Designing a minibinder against a phage associated protein

The target is a phage associated protein from Pseudomonadota, possibly a single domain of it: MILASLVRYYRRLATETDETGNPKVPSYGFSEEKIGWILVLDKEGRLKTVVPNLTADKKPQPKLMSVPRPEKRTSGIKPNFLWDKTAYALGVEANKNKAEAKEKPFTPSEKTFEAFKQYHLDLLQNSEDEGLQALCRFLQNWQPAHFAAENLPAEMLDSNTAFSLEKPTALIHKREAAQTLWAGCLKSDEALESLCLISGDTAPIARLHPAIKGVFGGQSSGGSIISFNKEAFSSFGKEQGANAPVSEQSAFAYTTALNYLLRRENNHCLTIGDASTVFWAEADDIVD

The starting binder has 64 residues: RKRRLYWKFLIFLYEKKGETEEELLERFRRLRKLFEKGDFEFEFDSGKDLDGNQVLMAFATRRR

Backbone model:
């Protein structure tokens, strides 16, 4: 089965790194976001230090980090999970009033902080994980006024921040307990759960699959979208049978693998005549 | 423990502007013949992209 082979290839790619040490493909539910600062907590939730996470360029920029995918903020206040800009994570933002900014460089952002705090306390307070509990204790004791009292750098205002435990040093969103909770958050409240034909697991079924880009004859330069969702396909002169349900995780996996293969720089795509052909190898065990 | 390596191919063939379904299938049959010289198993599918263009797909696995 085509999709099952692509999901197996995704699982292999997800364990591989590129020449810079970054994963070749993203994990489900994660995206690469610019994170400029790391907030380092001890296990009692005290903020021990803040660490810049900046490139070594002549003009330093926030580094890309794989974090839980961001929420849409088109209608209201919606915190991100385990990372956010300082208005959410610390309750402070740069003062937008230029006449005041010289004397008062930041203003409190209490609504966003309270939303971030409450969102995390609701999800995390019953966890037994040391890092998640440290974050809960931090949020319970933090106030926006502490930004000035702790002499935190003004350069971090409006930047995205992530959290780390000091000992052992570890990004909190990379902890197993955090990833388990995040997987639960990714399920849609209204998603139909069914047996996934690819994984064999009962899981939320994808209504739309992520786009496929880079196929010859499609919109190769900037936005071609191909969906393998059976609702978008038709048979040549045949009635469609029952749709094969594909979970959201499996849809992410196979489309991510396919987009990786279609990128010319990855050397897994050939144009043969006017057809795009992607290729990859699998290994199988032979038991005698 | 022994391991066997085998190759997988996924072929995409988009319709051309003004092309009939029969013409698209004929281009696909010609392309398929290139793989018939090898020992491949095939699965076929068809579909449309989000703009409604037809695409034919062939999944070829090298047989033993």
């Amino acid at each position: 089965m085509i999709l099952a082979s692509l999901v197996r290839y995704y699982r292999r790619l997800a364990t591989e790194t590129d020449e810079t040490g970054n994963p070749k493909v993203p994990s489900y539910g994660f995206s690469e976001e610019k994170i400029g600062w790391i907030l380092v907590l001890d296990k009692e939730g005290r903020l021990k230090t803040v660490v810049p996470n900046l490139t070594a360029d002549k003009k330093p920029q926030p580094k890309l980090m794989s974090v839980p995918r961001p929420e849409k903020r088109t209608s209201g206040i919606k915190p991100n999970f385990l990372w956010d800009k300082t208005a959410y994570a610390l309750g402070v933002e740069a003062n937008k009033n230029k006449a005041e900014a010289k004397e008062k460089p930041f203003t409190p952002s209490e609504k966003t902080f309270e939303a971030f705090k409450q969102y995390h306390l609701d999800l995390l307070q019953n966890s037994e994980d040391e890092g998640l509990q440290a974050l809960c204790r931090f949020l319970q004791n933090w106030q926006p006024a502490h930004f000035a009292a702790e002499n935190l750098p003004a350069e971090m205002l409006d930047s995205n921040t992530a959290f780390s435990l000091e000992k052992p040093t570890a990004l909190i969103h990379k902890r197993e307990a955090a990833q388990t909770l995040w997987a639960g958050c990714l399920k849609s409240d209204e998603a139909l759960e069914s047996l996934c034909l690819i994984s064999g697991d009962t899981a939320p079924i994808a209504r739309l699959h992520p786009a496929i880009k880079g196929v010859f004859g499609g919109q190769s330069s900037g936005g071609s979208i191909i969906s393998f969702n059976k609702e978008a396909f038709s048979s040549f002169g045949k009635e469609q049978g029952a749709n094969a349900p594909v979970s959201e995780q499996s849809a992410f996996a196979y489309t991510t693998a396919l987009n990786y293969l279609l990128r010319r720089e990855n050397n897994h795509c050939l144009t043969i005549g006017d057809a795009s052909t992607v290729f990859w190898a699998e290994a199988d065990d032979i038991v005698d | 423990r022994k391991r066997r390596l085998y190759w997988k191919f996924l072929i995409f063939l988009y319709e051309k502007k003004g092309e009939t379904e029969e013409e698209l299938l004929e281009r696909f049959r010609r392309l398929r013949k290139l793989f018939e010289k090898g020992d491949f198993e095939f699965e076929f599918d068809s579909g449309k992209d989000l703009d409604g263009n037809q695409v034919l797909m062939a999944f070829a696995t090298r047989r033993r």

The site centres on a target strand running from A275 to D284. The binder's first strand pairs with it through backbone hydrogen bonds, while its second and third strands lie near target I225 to F228 and the target's N-terminal helix. All structures and binding changes here are computed, not measured. Each design modifies the template, the best sequence so far.

The model says L5→W/Y14→P/E41→T strengthens the interface. On the first strand, binder W5 extends the leucine's contact with target A281 to E282 and A283. P14 stays against target G217 and G218 but gives up V215 and I226, and position 41 has no steady contact either way. The broader tryptophan surface may help, though the substitutions are not tested separately. This design becomes the template.

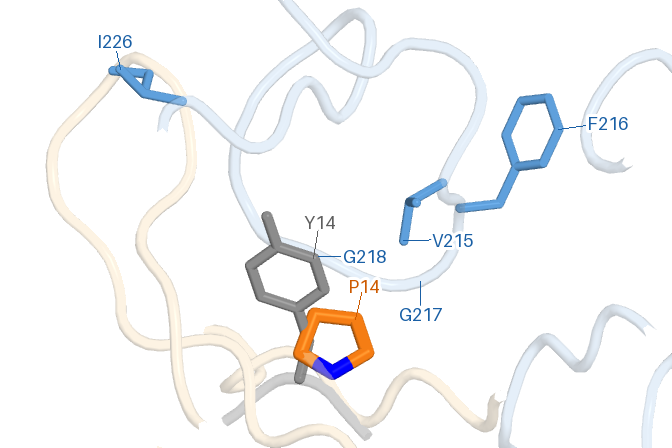
Y14→P near target V215, G217, G218 and I226, with the old side chain gray, the new one orange and the target blue. In every panel, a dashed line is a polar contact in that particular model; the text follows the consensus of the predictions, so the two can differ.

The G47→Q/V55→M variant is predicted to be affinity-neutral. Binder Q47, on the second strand, reaches target F228, which glycine did not. On the third strand, M55 trades target I225 for V215 and I226. Longer side chains find new neighbours without an evident net gain, and the template stays.

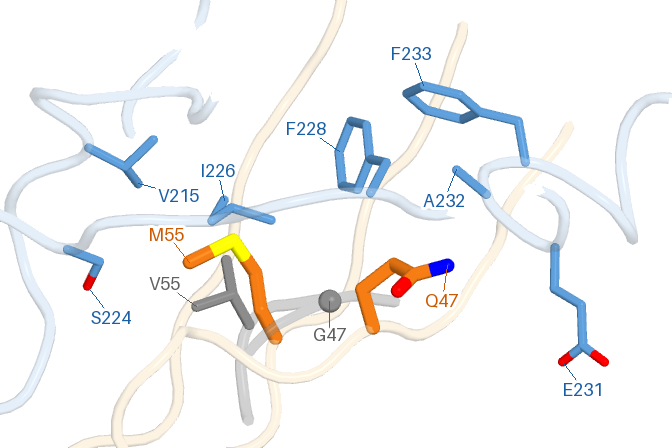
G47→Q/V55→M with target V215, I226 and F228.

With R27→K/F44→W, the binder is expected to bind about equally well. In the binder's helix, lysine preserves the positive charge and the salt bridge to target D274. Binder W44 exchanges target F233 for F236 and K238, while the first strand loses contacts with target T277, L258 and A275. Gains and losses may cancel, and neither substitution is kept.

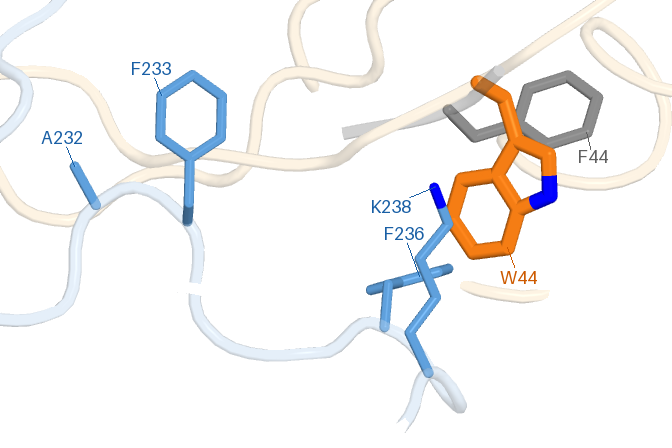
F44→W with target F233, F236 and K238.

In the model, K17→S/F44→W/K48→R leaves the interface about as strong. The shorter binder S17 only grazes target Q219, and W44 this time leaves target F233 without finding a firm partner. R48 retains the backbone hydrogen bond to target I226, a bond that needs no particular side chain. The template is unchanged.

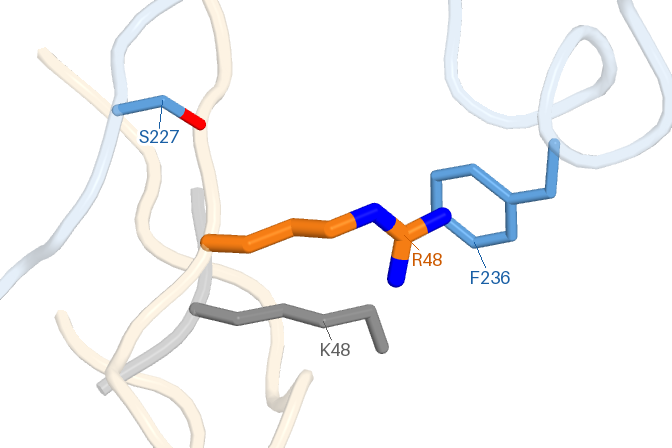
K48→R near target S227 and F236.

The Y6→L/F9→E/L31→N/D51→T variant is predicted to reduce affinity. Binder L6 keeps its backbone bond to target E282, and position 51 remains marginal. However, F9 rested against target T277 and F279, and L31 against A275, whereas their polar replacements only brush these residues. The binder's N-terminus also loses its hold on target D285 and I286. Lost nonpolar packing is a plausible cause, and the design is dropped.

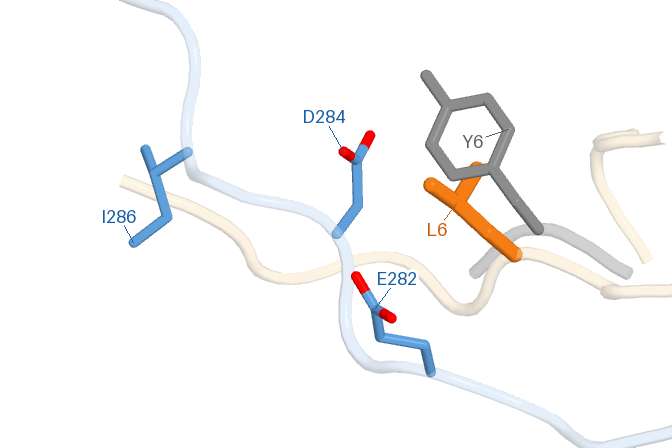
Y6→L beside target E282, D284 and I286.

If K17→W/E43→Q/G47→Y/V55→I is made, the model expects the binder to bind worse. Binder Y47 gains packing against target I225 and F228, but W17 leaves target Q219 and I55 leaves I225. Binder E43 hydrogen bonded to the backbone of target M1 and I2, and uncharged glutamine does not, perhaps because a carboxylate better suits the start of a helix. The template stands.

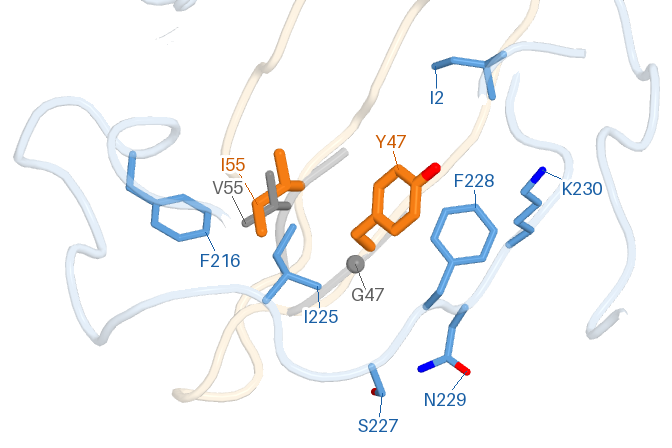
G47→Y/V55→I with target F216, I225 and F228.

The model says S46→K/G47→F/L50→A/F59→L makes the interface stronger. Where glycine offered almost nothing, binder F47 lays a ring against target F228 and F236. K46 loses the backbone bond to target N229, and A50 moves its own from target S224 to S227. On the third strand, L59 keeps target I2 and W280 but releases S5, while binder L10 and M57 gain contacts with that same target helix. Better hydrophobic fit is a reasonable inference, and all four substitutions enter the template.

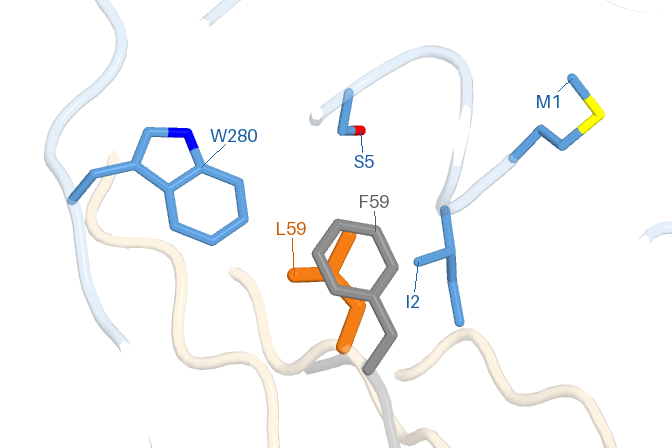
F59→L with target I2, S5 and W280.

R3→V/R4→S/L34→I/N53→R is computed to be an affinity-neutral change. Binder V3 replaces a salt bridge to target D285 with contact to A283, and S4 keeps the backbone bond to target D284 but loses I286. I34 settles against target I272, and R53 trades target Q219 for a hydrogen bond to the I225 backbone. The two N-terminal arginines seem replaceable, but the template stays.

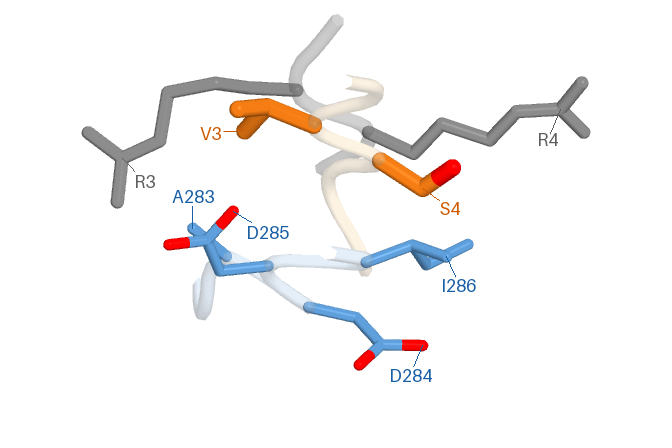
R3→V/R4→S along target A283 to I286.

Given R3→P/R4→N/Y6→H, predicted binding is much the same. Again the salt bridge to target D285 and the packing against I286 go, and binder H6 adds a hydrogen bond to target D284. The backbone bonds from binder positions 4 and 6 survive, suggesting that strand pairing matters more here than side-chain identity. Nothing is carried forward.

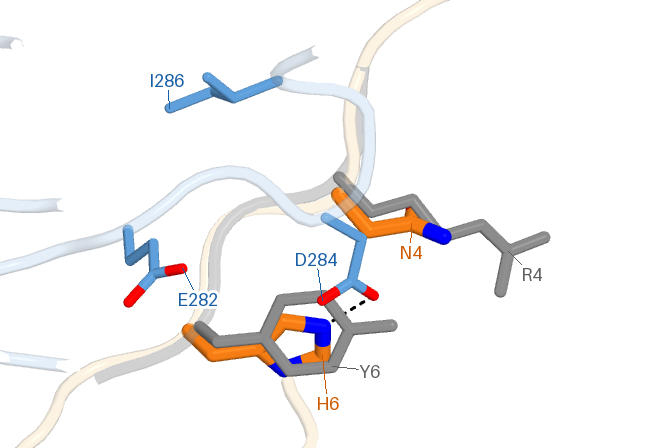
R4→N/Y6→H with target E282, D284 and I286.

According to the model, K8→L/A58→D leaves the strength of the interface intact. Binder K8 has a salt bridge to target E282 but also sits near the like charge of target R8. Leucine removes both the attraction and the repulsion, which may offset each other, and still lies against target W280 and E282. Binder position 58 makes no steady contact before or after. The template is retained.

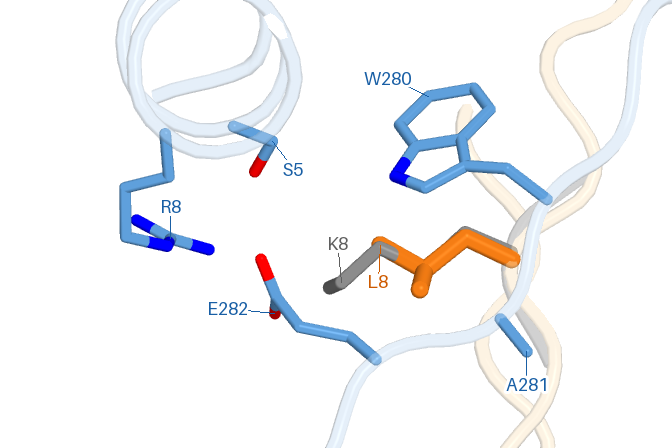
K8→L with target R8, W280 and E282.

For the modelled complex, R1→F/Y6→F/P14→V/E15→V is affinity-neutral. Binder F6 reproduces tyrosine's contacts with target E282 and D284, so the hydroxyl appears dispensable. V14 holds target G217 but loses V215 and G218, while binder positions 1 and 15 have little contact in either form. These substitutions are set aside.

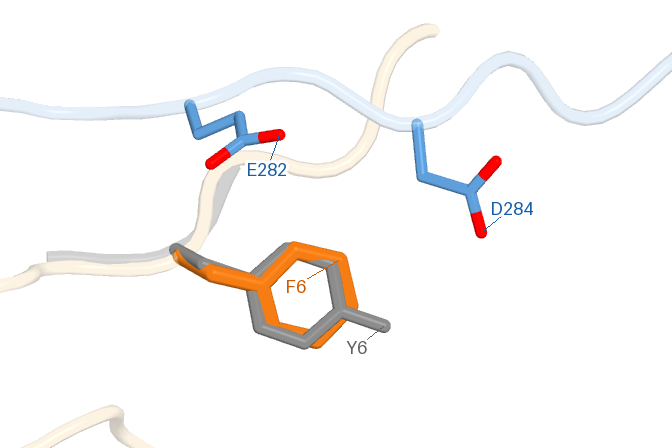
Y6→F beside target E282 and D284.

With F12→I/D49→F, the binder is predicted to bind better. Binder I12 keeps target V215 and the backbone bond to S276, exchanging L258 for V278. On the second strand, D49 lay against target I226, whereas F49 reaches I212, S220, G222, G223 and I225. A ring suits this surface, since glycines leave backbone open to a flat partner and isoleucines supply nonpolar contact. Binder E15 and K46 also gain backbone bonds to target Q219 and N229. F49 looks the likelier contributor but is not isolated, and both substitutions join the template.

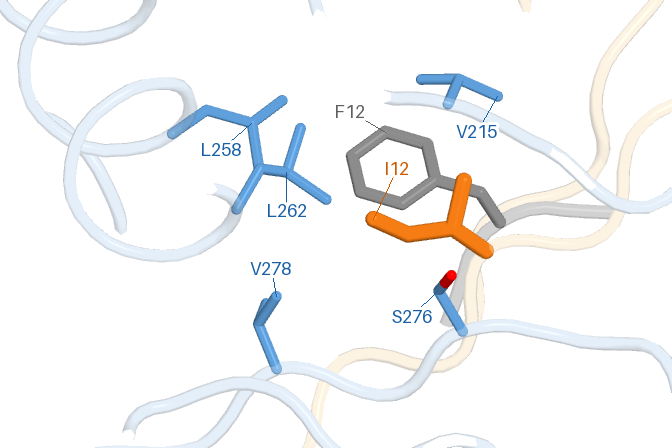
F12→I with target V215, L258, S276 and V278.

The model finds that W5→L/Y6→H/Q54→V/L56→F leaves the interface about as strong. Binder L5 still covers target A281 and A283, so tryptophan seems unnecessary in this setting, and H6 preserves the contacts with target E282 and D284. F56 loses target F233, and position 54 has no steady partner. The template does not change.

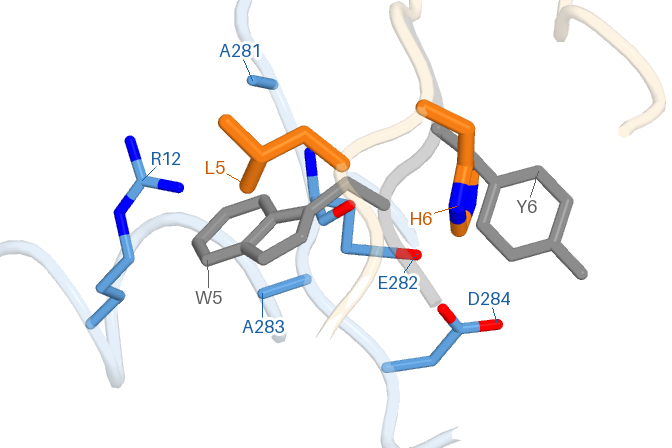
W5→L/Y6→H along target A281 to D284.

The R1→Q/E43→M/L59→F variant is predicted to lower affinity. Binder Q1 shifts from target V287 to D288, and F59 regains target S5. M43 loses glutamate's hydrogen bond to the target M1 backbone and its packing against M1 and I2. Farther away, binder I12, P14 and E15 lose contacts too. Either the missing carboxylate or the bulkier residue at 59 could be responsible, and the template is kept.

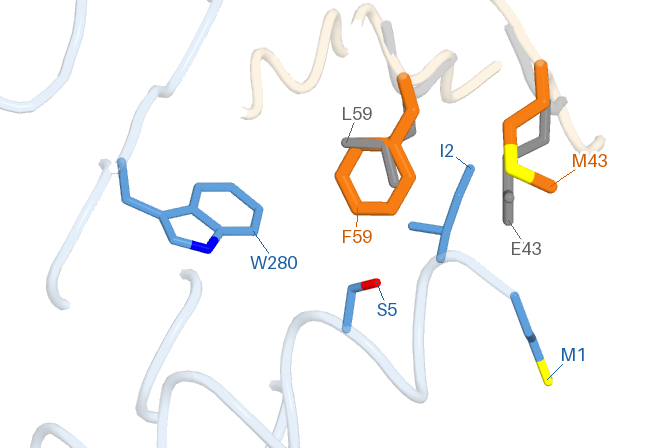
E43→M/L59→F with target M1, I2, S5 and W280.

If K17→E/D45→Y/F47→Y/F49→I is made, the binder is expected to bind worse. Binder Y45 gains target M1, I2 and K230, but E17 leaves Q219, and Y47 keeps F228 while losing L3 and I225. I49 merely skims target S224 and I225, where phenylalanine covered a broad patch. Hydrophobicity alone is apparently insufficient at 49, although the other substitutions may share in the loss. This design is not adopted.

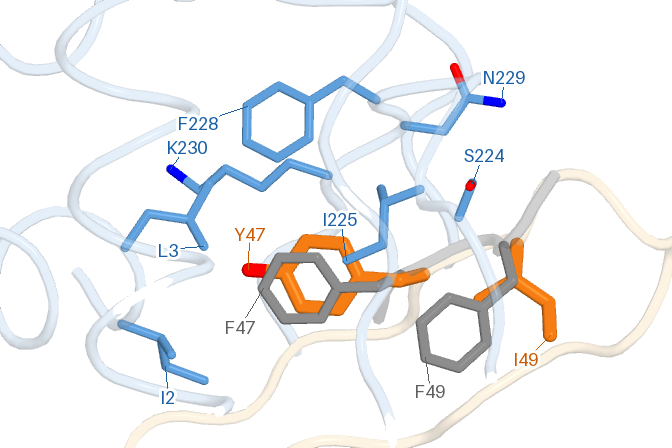
F47→Y/F49→I with target L3, S224, I225 and F228.

The best design overall carries L5→W/F12→I/Y14→P/E41→T/S46→K/G47→F/D49→F/L50→A/F59→L. It has a confidently modelled interface and is predicted to bind far better than the start: RKRRWYWKFLIILPEKKGETEEELLERFRRLRKLFEKGDFTFEFDKFKFADGNQVLMALATRRR

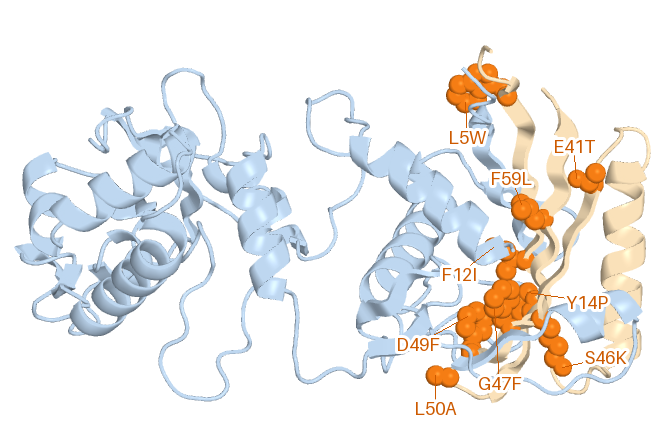
The final complex, with the target pale blue, the binder pale orange and side chains that differ from the start as orange spheres.

The predictions favor a binder that pairs its first strand with target S276 to D284 and backs that pairing with nonpolar side chains: F9 against target T277 and F279, L10 against I2, L6, V278 and W280, and I12 against V215 and V278. On the second strand they favor phenylalanine at 47, against target L3, I225 and F228, and at 49, against target I212 and the glycine-rich loop. They also favor glutamate at 43 for the target's N-terminal backbone and leucine at 59 beside target I2 and W280. Binder positions 3 to 6 and 8 appear more tolerant, provided the backbone pairing survives.

Because substitutions come in groups, the cautions are provisional. The designs predicted to be weaker put polar residues at binder positions 9 and 31, replace E43, put tryptophan or glutamate at 17, use tyrosine at 47, restore phenylalanine at 59, or exchange the ring at 49 for isoleucine.